The target is a DUF2442 domain-containing protein from Bacteroidales. Its binding site lies toward the C-terminus and consists mostly of loops, together with several strand residues and a small part of a helix.

Target sequence: MCKYKDIDLGIKKLDFNVKRGAMAVFLTDGREVIVPVSMFPDIKKLSKAQREDYMIMDDQYFSFESLSRIYSIKDVLRC

The binder is an antibody Fv with the starting sequence: VH: EVTLKESGPALVKPTQTLTLTCTFSGFDSSTDKPFFGWIRQPPGKALEWLANINSYDEELYNPSLKNRLTISKDTSKNQVVLTMTNMDPVDTATYYCARLLFWIAVVWGQGTMVTVSS VL: DIQMTQSPSSLSASVGDRVTITCLASEDIGLELAWYQQKPGKAPKLLIYAVPLLQSGVPSRFSGSGSGTDYTLTISSLQPEDFATYYCQQSYNNTMTFGGGTKVEIK

The predicted pose of the binder on its target:
């Protein structure tokens, strides 16, 4: 189970080019979490250009112009 | 900074087609995404979303009105256009153009009042 | 389609009061909730997005909270310039739906 509720940790950027079918999530403490894009079926459906055109909000959330969903670090870590 | 201005007829007869133009200015193509929407407000009533068009020219419509609406964008003319067919007196409203940032209306035009009557 | 039920439809309060406005969604809308302020004769203005995030230039007396289907806008100390109608807006499922509005009147 996720234990990150007490950690002041955020998201700085995404990278979809780390390896095929993966998304890297760069954390505010300098670490990176690499997850399969298939974890997020709606993100997987986006084109390469659409996925790379993301926005980070308040170092806590990210979203895409072609997908009306907002994701958090908890979504990435499955909390 | 981006500003928006709606233009079009103030009076439309029932069954006619309404065409509204939103002219945007102060737009910096290197930093500003051309993502726009139309929202209307009947006098004294709540806001109602009509349509969006994003940077990829994907069009999204309010499902209850989708058969009557067309949205288009010409960034070379700094314009967003809404067409709404078969106007009825219940469509009397102030029509707003908005610049969207990730599905949130961050900049609004002043609005244009459209009255539908005989 | 997602329905947004906003309450109360109107309220009257004194300067300095804490005001709470609620918005109920017909289904879980996650983080996709924004709040707008509209003064008479003017276009709406964005206050809050992604549930708790304040738009630049919005006073800190405004705050948003909630999850699932239940969301609130709070004005911690009502000011005379806060006389306005407030709207919530969801953007889940590639649609935008506004609540019915809450008119706030200053005594």
């Amino acid at each position: 189970m996720c234990k990150y509720k007490d950690i002041d940790l955020g998201i700085k950027k995404l990278d979809f080019n780390v390896k095929r079918g993966a998304m890297a999530v760069f954390l505010t403490d300098g670490r990176e979490v690499i997850v399969p894009v298939s974890m997020f079926p709606d993100i997987k459906k986006l084109s390469k250009a659409q996925r790379e055109d993301y926005m980070i909000m308040d170092d806590q959330y990210f979203s895409f112009e072609s997908l009306s969903r907002i994701y958090s670090i908890k979504d990435v870590l499955r909390c | 900074e981006v500003t928006l201005k709606e233009s079009g007829p103030a009076l439309v007869k029932p069954t006619q087609t309404l065409t509204l133009t939103c002219t945007f200015s102060g737009f910096d193509s290197s930093t500003d995404k051309p993502f726009f929407g139309w929202i209307r407000q009947p006098p004294g009533k709540a806001l109602e979303w009509l349509a969006n068009i994003n940077s990829y020219d994907e069009e999204l419509y309010n499902p209850s009105l989708k058969n009557r609406l067309t949205i288009s964008k010409d960034t070379s003319k700094n314009q967003v256009v809404l067409t709404m067919t078969n106007m009825d007196p219940v469509d009397t409203a102030t029509y707003y153009c908005a610049r969207l940032l990730f599905w949130i209306a961050v900049v609004w035009g002043q609005g244009t009042m459209v009255t539908v009557s005989s | 389609d997602i329905q947004m039920t906003q309450s109360p439809s109107s309220l009257s309060a004194s300067v300095g009061d804490r005001v709470t406005i609620t918005c109920l969604a017909s289904e879980d809308i996650g983080l996709e909730l924004a709040w707008y302020q509209q003064k008479p004769g003017k276009a709406p203005k964005l206050l809050i997005y992604a549930v708790p995030l304040l738009q630049s230039g919005v006073p800190s007396r405004f705050s948003g909270s909630g999850s699932g289907t239940d969301y609130t806008l709070t004005i911690s100390s009502l000011q005379p310039e806060d006389f306005a109608t407030y709207y919530c807006q969801q953007s889940y499922n590639n649609t935008m739906t506004f609540g019915g509005g809450t008119k706030v009147e200053i005594k």

Residues are numbered sequentially along each chain, without an antibody numbering scheme. All structures and changes in binding described here are computed predictions, not measurements.

In the starting complex, the heavy chain meets target Q50, D53, M55 and much of the stretch from S63 to S68, with several side chains gathered around target E65. The light chain covers target M57, D58, Y61 and S68 through I70. Each design makes one edit to the parent, meaning the best sequence so far, and replaces it only by ranking better.

The first design, heavy-chain F102E in CDR-H3, ranks about level with the parent and is not kept. The phenylalanine rests against target M55, S63, F64 and E65, whereas the glutamate hydrogen-bonds to S63 and lies against S63 and I70. Heavy-chain W103 also gains contact with target L67, and the backbone of light-chain Y92 bonds to target S68. These additions may offset the lost aromatic packing.

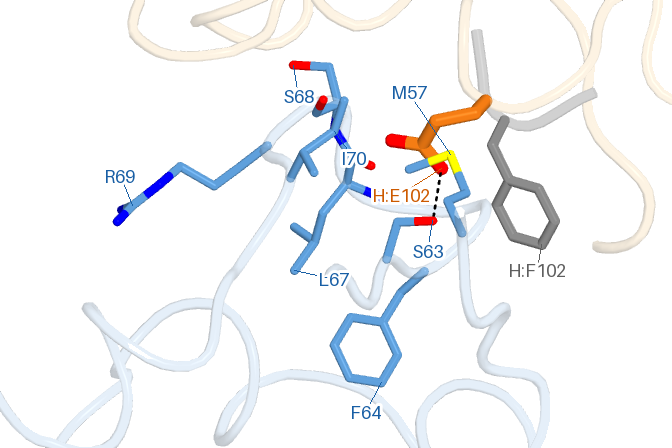
Heavy-chain F102E near target S63, F64 and I70, with the old side chain in gray, the new one in orange and target residues in blue. Here and below, any dashes link polar atoms that lie close in one sampled model; the text goes by what most predictions agree on, which may be fewer bonds.

With light-chain P52D in CDR-L2, predicted affinity increases. The proline only grazes target Y61, but the aspartate forms a hydrogen bond with it, and light-chain A50 now packs against the same tyrosine. A carboxylate is a good acceptor for a tyrosine hydroxyl, and removing the rigid proline may also let the loop settle closer. This design becomes the parent.

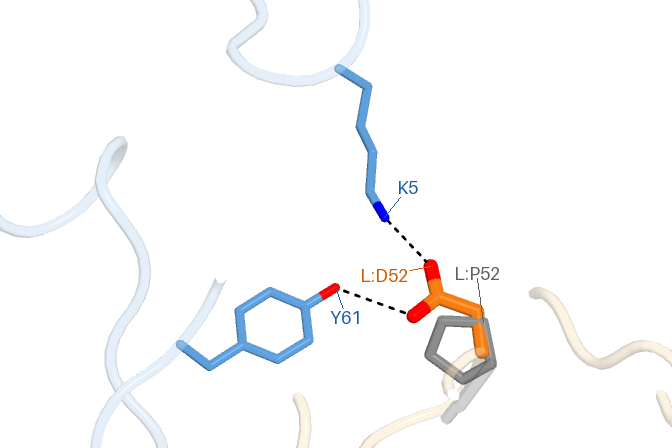
Light-chain P52D with target K5 and Y61.

Heavy-chain F102H leaves predicted affinity essentially unchanged. In the current parent, the phenylalanine lies against target M55 and M57, and the smaller, more polar histidine keeps only M57. The contact with M55 from this position therefore seems dispensable. The edit is not carried forward.

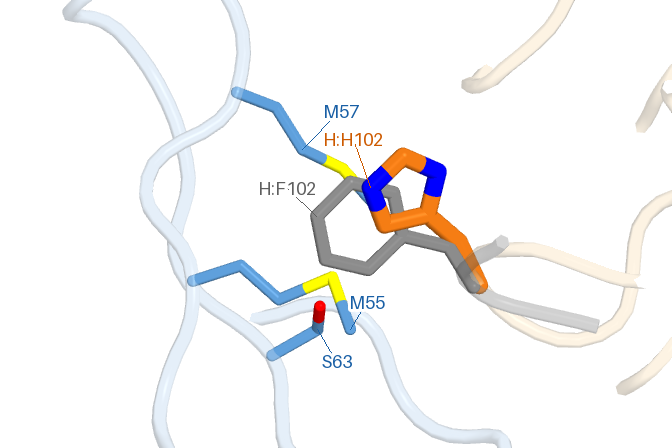
Heavy-chain F102H beside target M55, M57 and S63.

The calculation is indifferent to heavy-chain L60Y in CDR-H2. The leucine makes no consistent contact with the target, and the longer tyrosine just brushes target S66. So marginal a contact probably buries too little surface to matter, and the leucine stays.

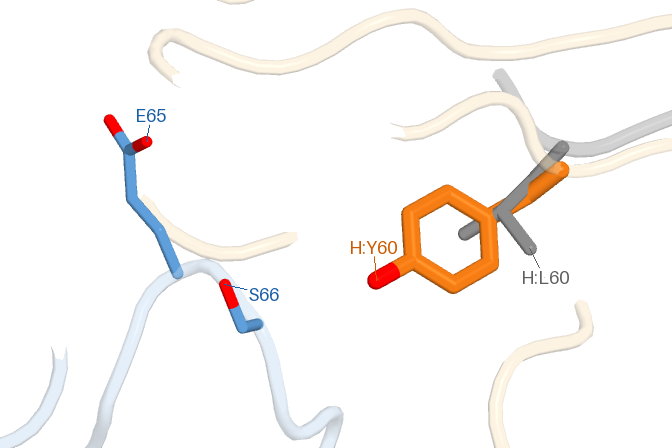
Heavy-chain L60Y with target E65 and S66.

Heavy-chain Y56D, also in CDR-H2, ranks far worse than the parent. The tyrosine packs against target Q50 and hydrogen-bonds to target D53. Aspartate does neither and places a negative charge close to that of D53, so repulsion likely compounds the loss. Farther away, light-chain A50 and D52 lose their contacts with target Y61, while heavy-chain F102 leaves target M57 and picks up Y54, F64 and E65. The edit is discarded.

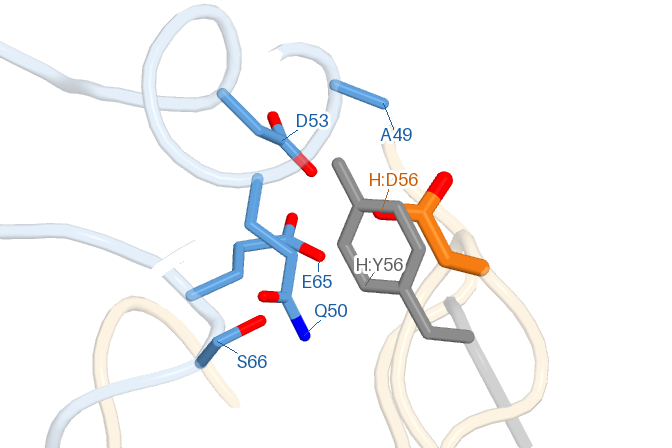
Heavy-chain Y56D among target Q50, D53 and E65.

Light-chain S91N in CDR-L3 is expected neither to help nor to hurt. This position hydrogen-bonds to target S68 through its backbone, and the bond persists with asparagine. A main-chain interaction need not depend on the side chain, which plausibly explains the tolerance. The parent is retained.

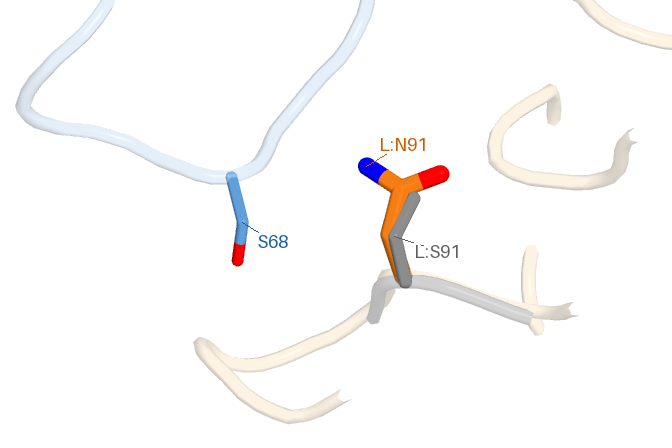
Light-chain S91N next to target S68.

The design carrying heavy-chain W103F in CDR-H3 ranks about the same as the parent and is set aside. Phenylalanine preserves the packing against target L67 and S68, but lacks the indole NH with which tryptophan bonds to the backbone of target E65. Neighboring heavy-chain F102 exchanges target M57 for F64 and E65. Either the hydrogen bond contributes little or the repacking compensates for it.

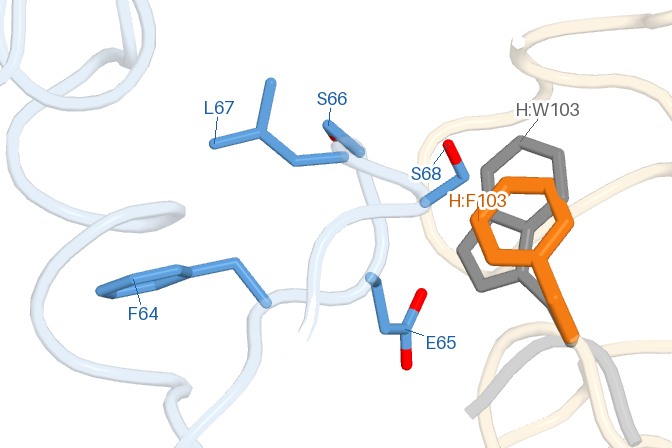
Heavy-chain W103F alongside target E65, L67 and S68.

Predicted affinity holds steady with light-chain N94L in CDR-L3. Leucine gives up the asparagine's side-chain hydrogen bond to target S68, keeps the backbone one, and packs against target L67 and S68. Light-chain E32 also comes into contact with S68. Packing appears to substitute about evenly for the polar contact, and the parent keeps its asparagine.

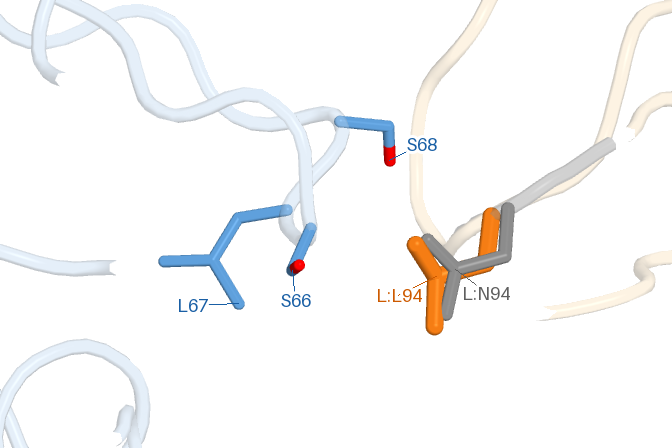
Light-chain N94L with target S66, L67 and S68.

Heavy-chain Y56K decreases predicted affinity. Lysine lies against target D53 and forms a salt bridge with it, but the tyrosine's packing against target Q50 disappears, as do the contacts of light-chain A50 and D52 with target Y61. Taken with the aspartate variant, this suggests that a complementary charge is less harmful than a like charge, yet does not replace the aromatic ring. The tyrosine stays.

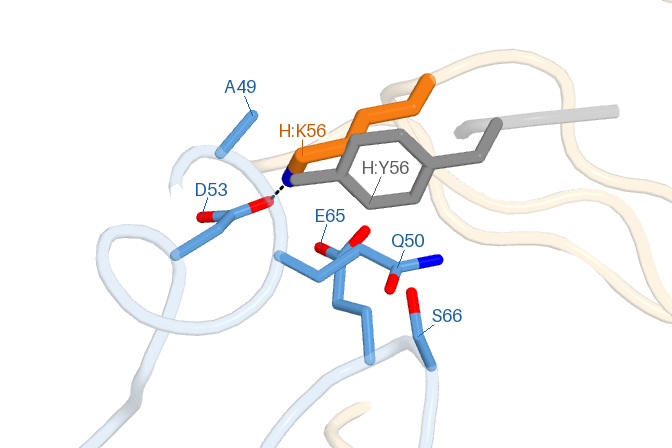
Heavy-chain Y56K near target Q50, D53 and E65.

Heavy-chain F35K in CDR-H1 is strongly disfavored by the calculation. The phenylalanine packs against target E65, while the lysine instead hydrogen-bonds to that residue's backbone. Heavy-chain W103 loses its own bond to the same backbone and light-chain Y49 parts from target M57, although heavy-chain F102 gains target F64 and E65. A flexible, charged side chain may fill the ring's space poorly and be costly to withdraw from water. The edit is dropped.

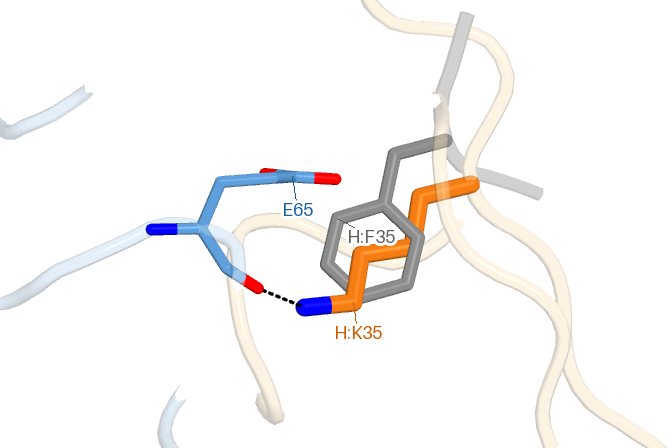
Heavy-chain F35K beside target E65.

At the same position, heavy-chain F35H ranks on a par with the parent. Histidine retains the packing against target E65 and adds a hydrogen bond to it. The contrast with lysine suggests that a flat ring is the useful feature here, with the extra polar contact bringing no net benefit. The parent is unchanged.

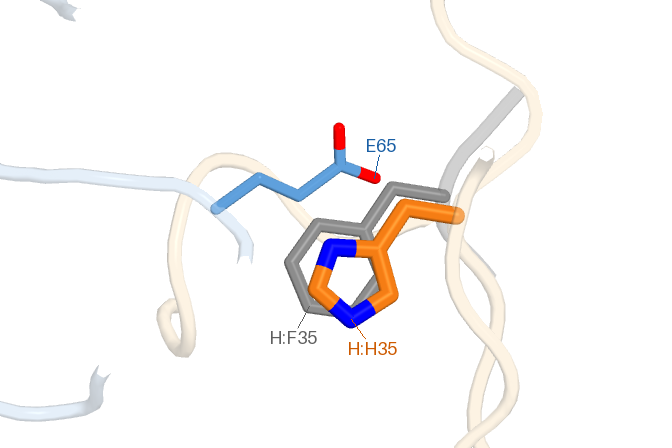
Heavy-chain F35H beside target E65.

Light-chain S91T has no appreciable effect on predicted affinity and is not adopted. Like serine and asparagine, the branched threonine supports the backbone hydrogen bond to target S68. Heavy-chain F102 moves off target M57 and onto Y54, F64 and E65, a rearrangement that seems to carry little weight.

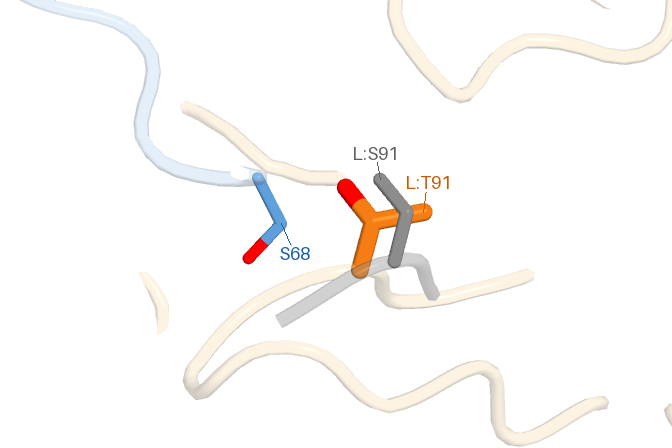
Light-chain S91T next to target S68.

Light-chain Y92H in CDR-L3 is favored by the calculation. The tyrosine lies against target R69, whereas the smaller histidine makes only a glancing contact with target S68. Heavy-chain F102 again trades target M57 for F64 and E65, but that shift also occurs in designs that rank no better. The contacts thus offer no clear explanation for the gain. This design becomes the parent, carrying light-chain P52D with it.

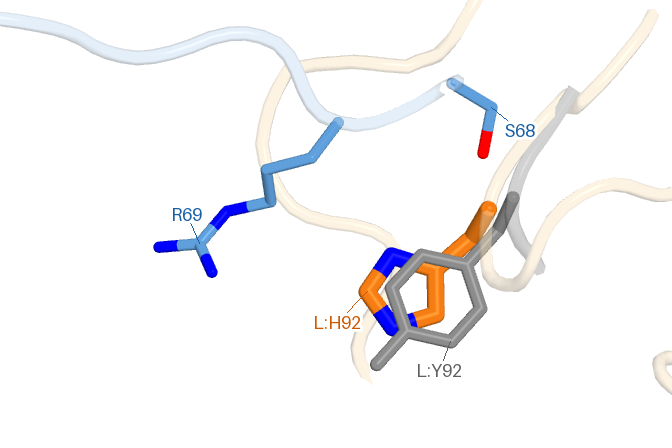
Light-chain Y92H with target S68 and R69.

On the new parent, heavy-chain L60Y again makes little difference to the ranking. Where the leucine has no stable contact, the tyrosine this time hydrogen-bonds to the backbone of target S66, while heavy-chain W103 loses its packing against target L67. The changes may cancel, or a bond at the rim may offer little over one to water. The edit is left out.

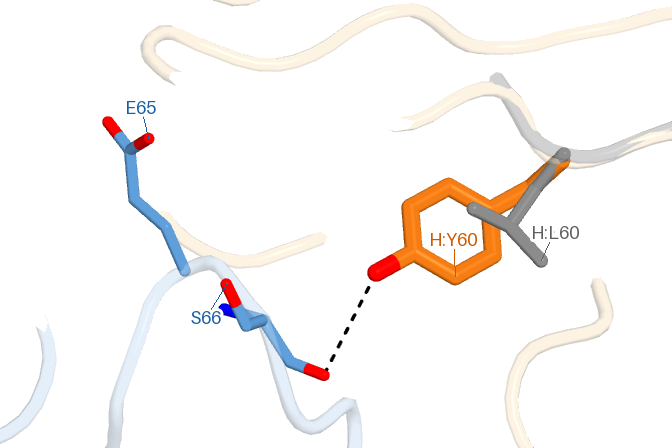
Heavy-chain L60Y near target E65 and S66.

Heavy-chain F102H, repeated in this background, is neither favored nor disfavored. The phenylalanine now contacts target M55, S63, F64 and E65. Histidine keeps M55 and S63, exchanges F64 and E65 for M57, and hydrogen-bonds to S63. As with glutamate, a polar contact may balance the lost packing on this mixed surface. The phenylalanine remains.

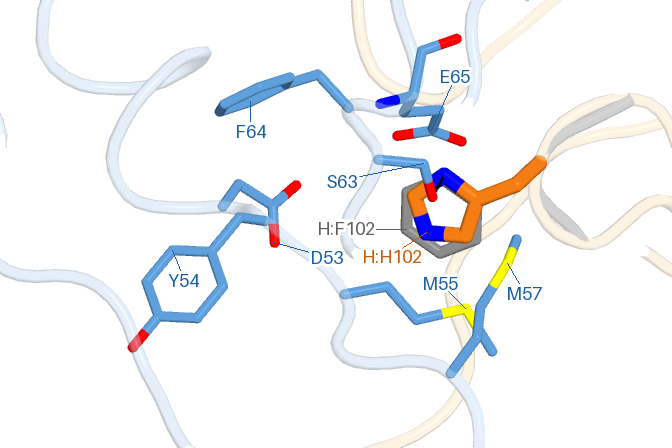
Heavy-chain F102H among target M55, M57, S63, F64 and E65.

Light-chain E32Q in CDR-L1 is expected to hurt binding. Both side chains pack against target R69 and I70, but the glutamate's hydrogen bond to the I70 backbone gives way to one between glutamine and the backbone of target S68. Since the two are nearly the same shape, the cost probably comes from the relocated bond or from removing a negative charge near R69. The glutamate is retained.

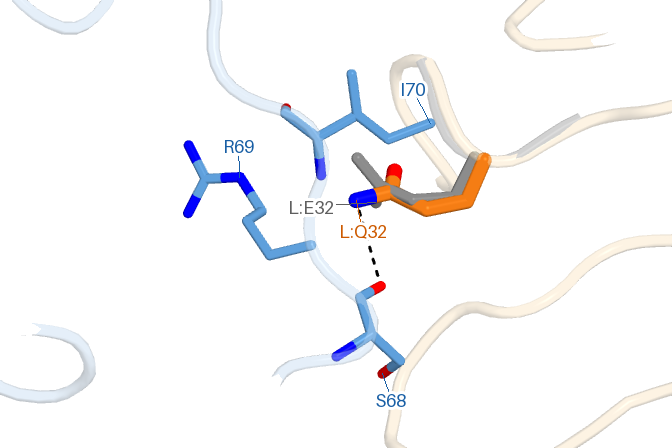
Light-chain E32Q alongside target S68, R69 and I70.

With heavy-chain S29P in CDR-H1, the ranking stays about where it was. Neither serine nor proline makes a lasting contact with the target, and the loop apparently accommodates the more restricted backbone. The edit is not taken up.

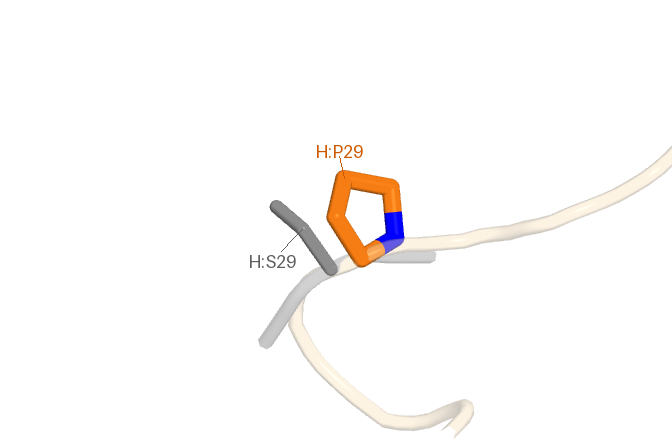
Heavy-chain S29P, with no target residue near enough to be shown.

Light-chain L53I in CDR-L2 gives much the same predicted affinity as the parent. Both isomers lie against target M57, D58 and Y61, suggesting that this patch accepts an aliphatic side chain of this size with either branching pattern. The leucine is kept.

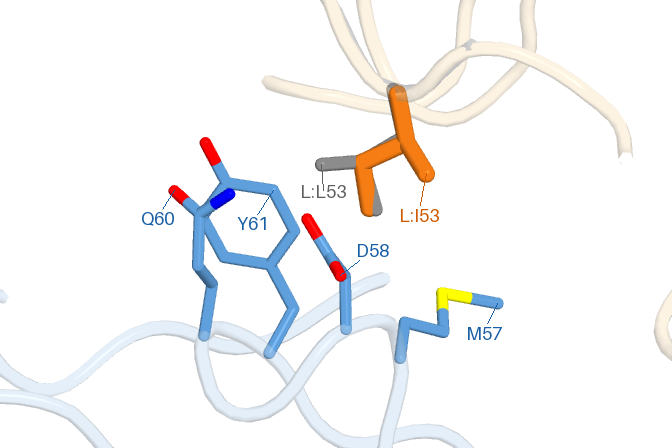
Light-chain L53I with target M57, D58 and Y61.

The best design of the series combines light-chain P52D and Y92H with the original heavy chain, and it ranks far better than the start. Its interface is modelled with confidence.

Final sequence: VH: EVTLKESGPALVKPTQTLTLTCTFSGFDSSTDKPFFGWIRQPPGKALEWLANINSYDEELYNPSLKNRLTISKDTSKNQVVLTMTNMDPVDTATYYCARLLFWIAVVWGQGTMVTVSS VL: DIQMTQSPSSLSASVGDRVTITCLASEDIGLELAWYQQKPGKAPKLLIYAVDLLQSGVPSRFSGSGSGTDYTLTISSLQPEDFATYYCQQSHNNTMTFGGGTKVEIK

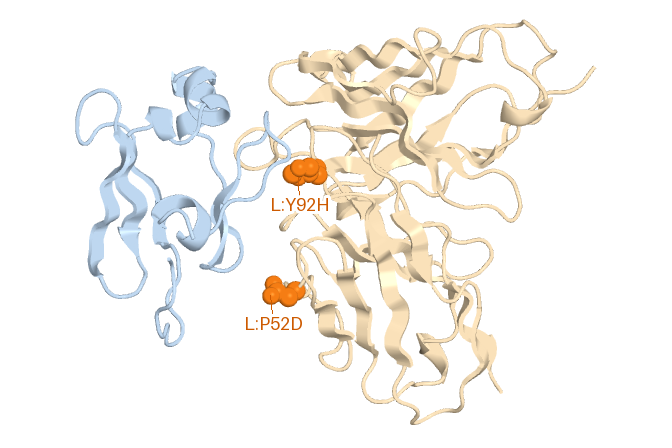
The whole final complex, with the target in pale blue, the binder in pale orange and the side chains changed by light-chain P52D and Y92H as orange spheres.

Against this target, the predictions favor rings at two heavy-chain positions. Position 56 is best served by tyrosine, which packs against target Q50 and E65 and hydrogen-bonds to D53, and position 35 takes phenylalanine or histidine against target E65. Around them, heavy-chain K33 forms a salt bridge with target D53, heavy-chain S55 bonds to target E65, and heavy-chain E58 bonds to target Q50 and S66, although no edit tests these contacts. In the light chain, the calculation prefers aspartate at 52 as a partner for target Y61, glutamate at 32 beside target R69 and the I70 backbone, and, for reasons that remain unclear, histidine over tyrosine at 92.

Other contacts are more permissive. Heavy-chain 102 accepts phenylalanine, histidine or glutamate, heavy-chain 103 tryptophan or phenylalanine, and light-chain 53 leucine or isoleucine. Light-chain 91 and 94 hold target S68 through their backbones with every side chain tried, and edits at the outlying heavy-chain positions 29 and 60 bring no predicted gain. The changes to avoid, according to the predictions, are the neutral amide at light-chain 32, lysine at heavy-chain 56 and, above all, lysine at heavy-chain 35 or an aspartate at heavy-chain 56 facing target D53.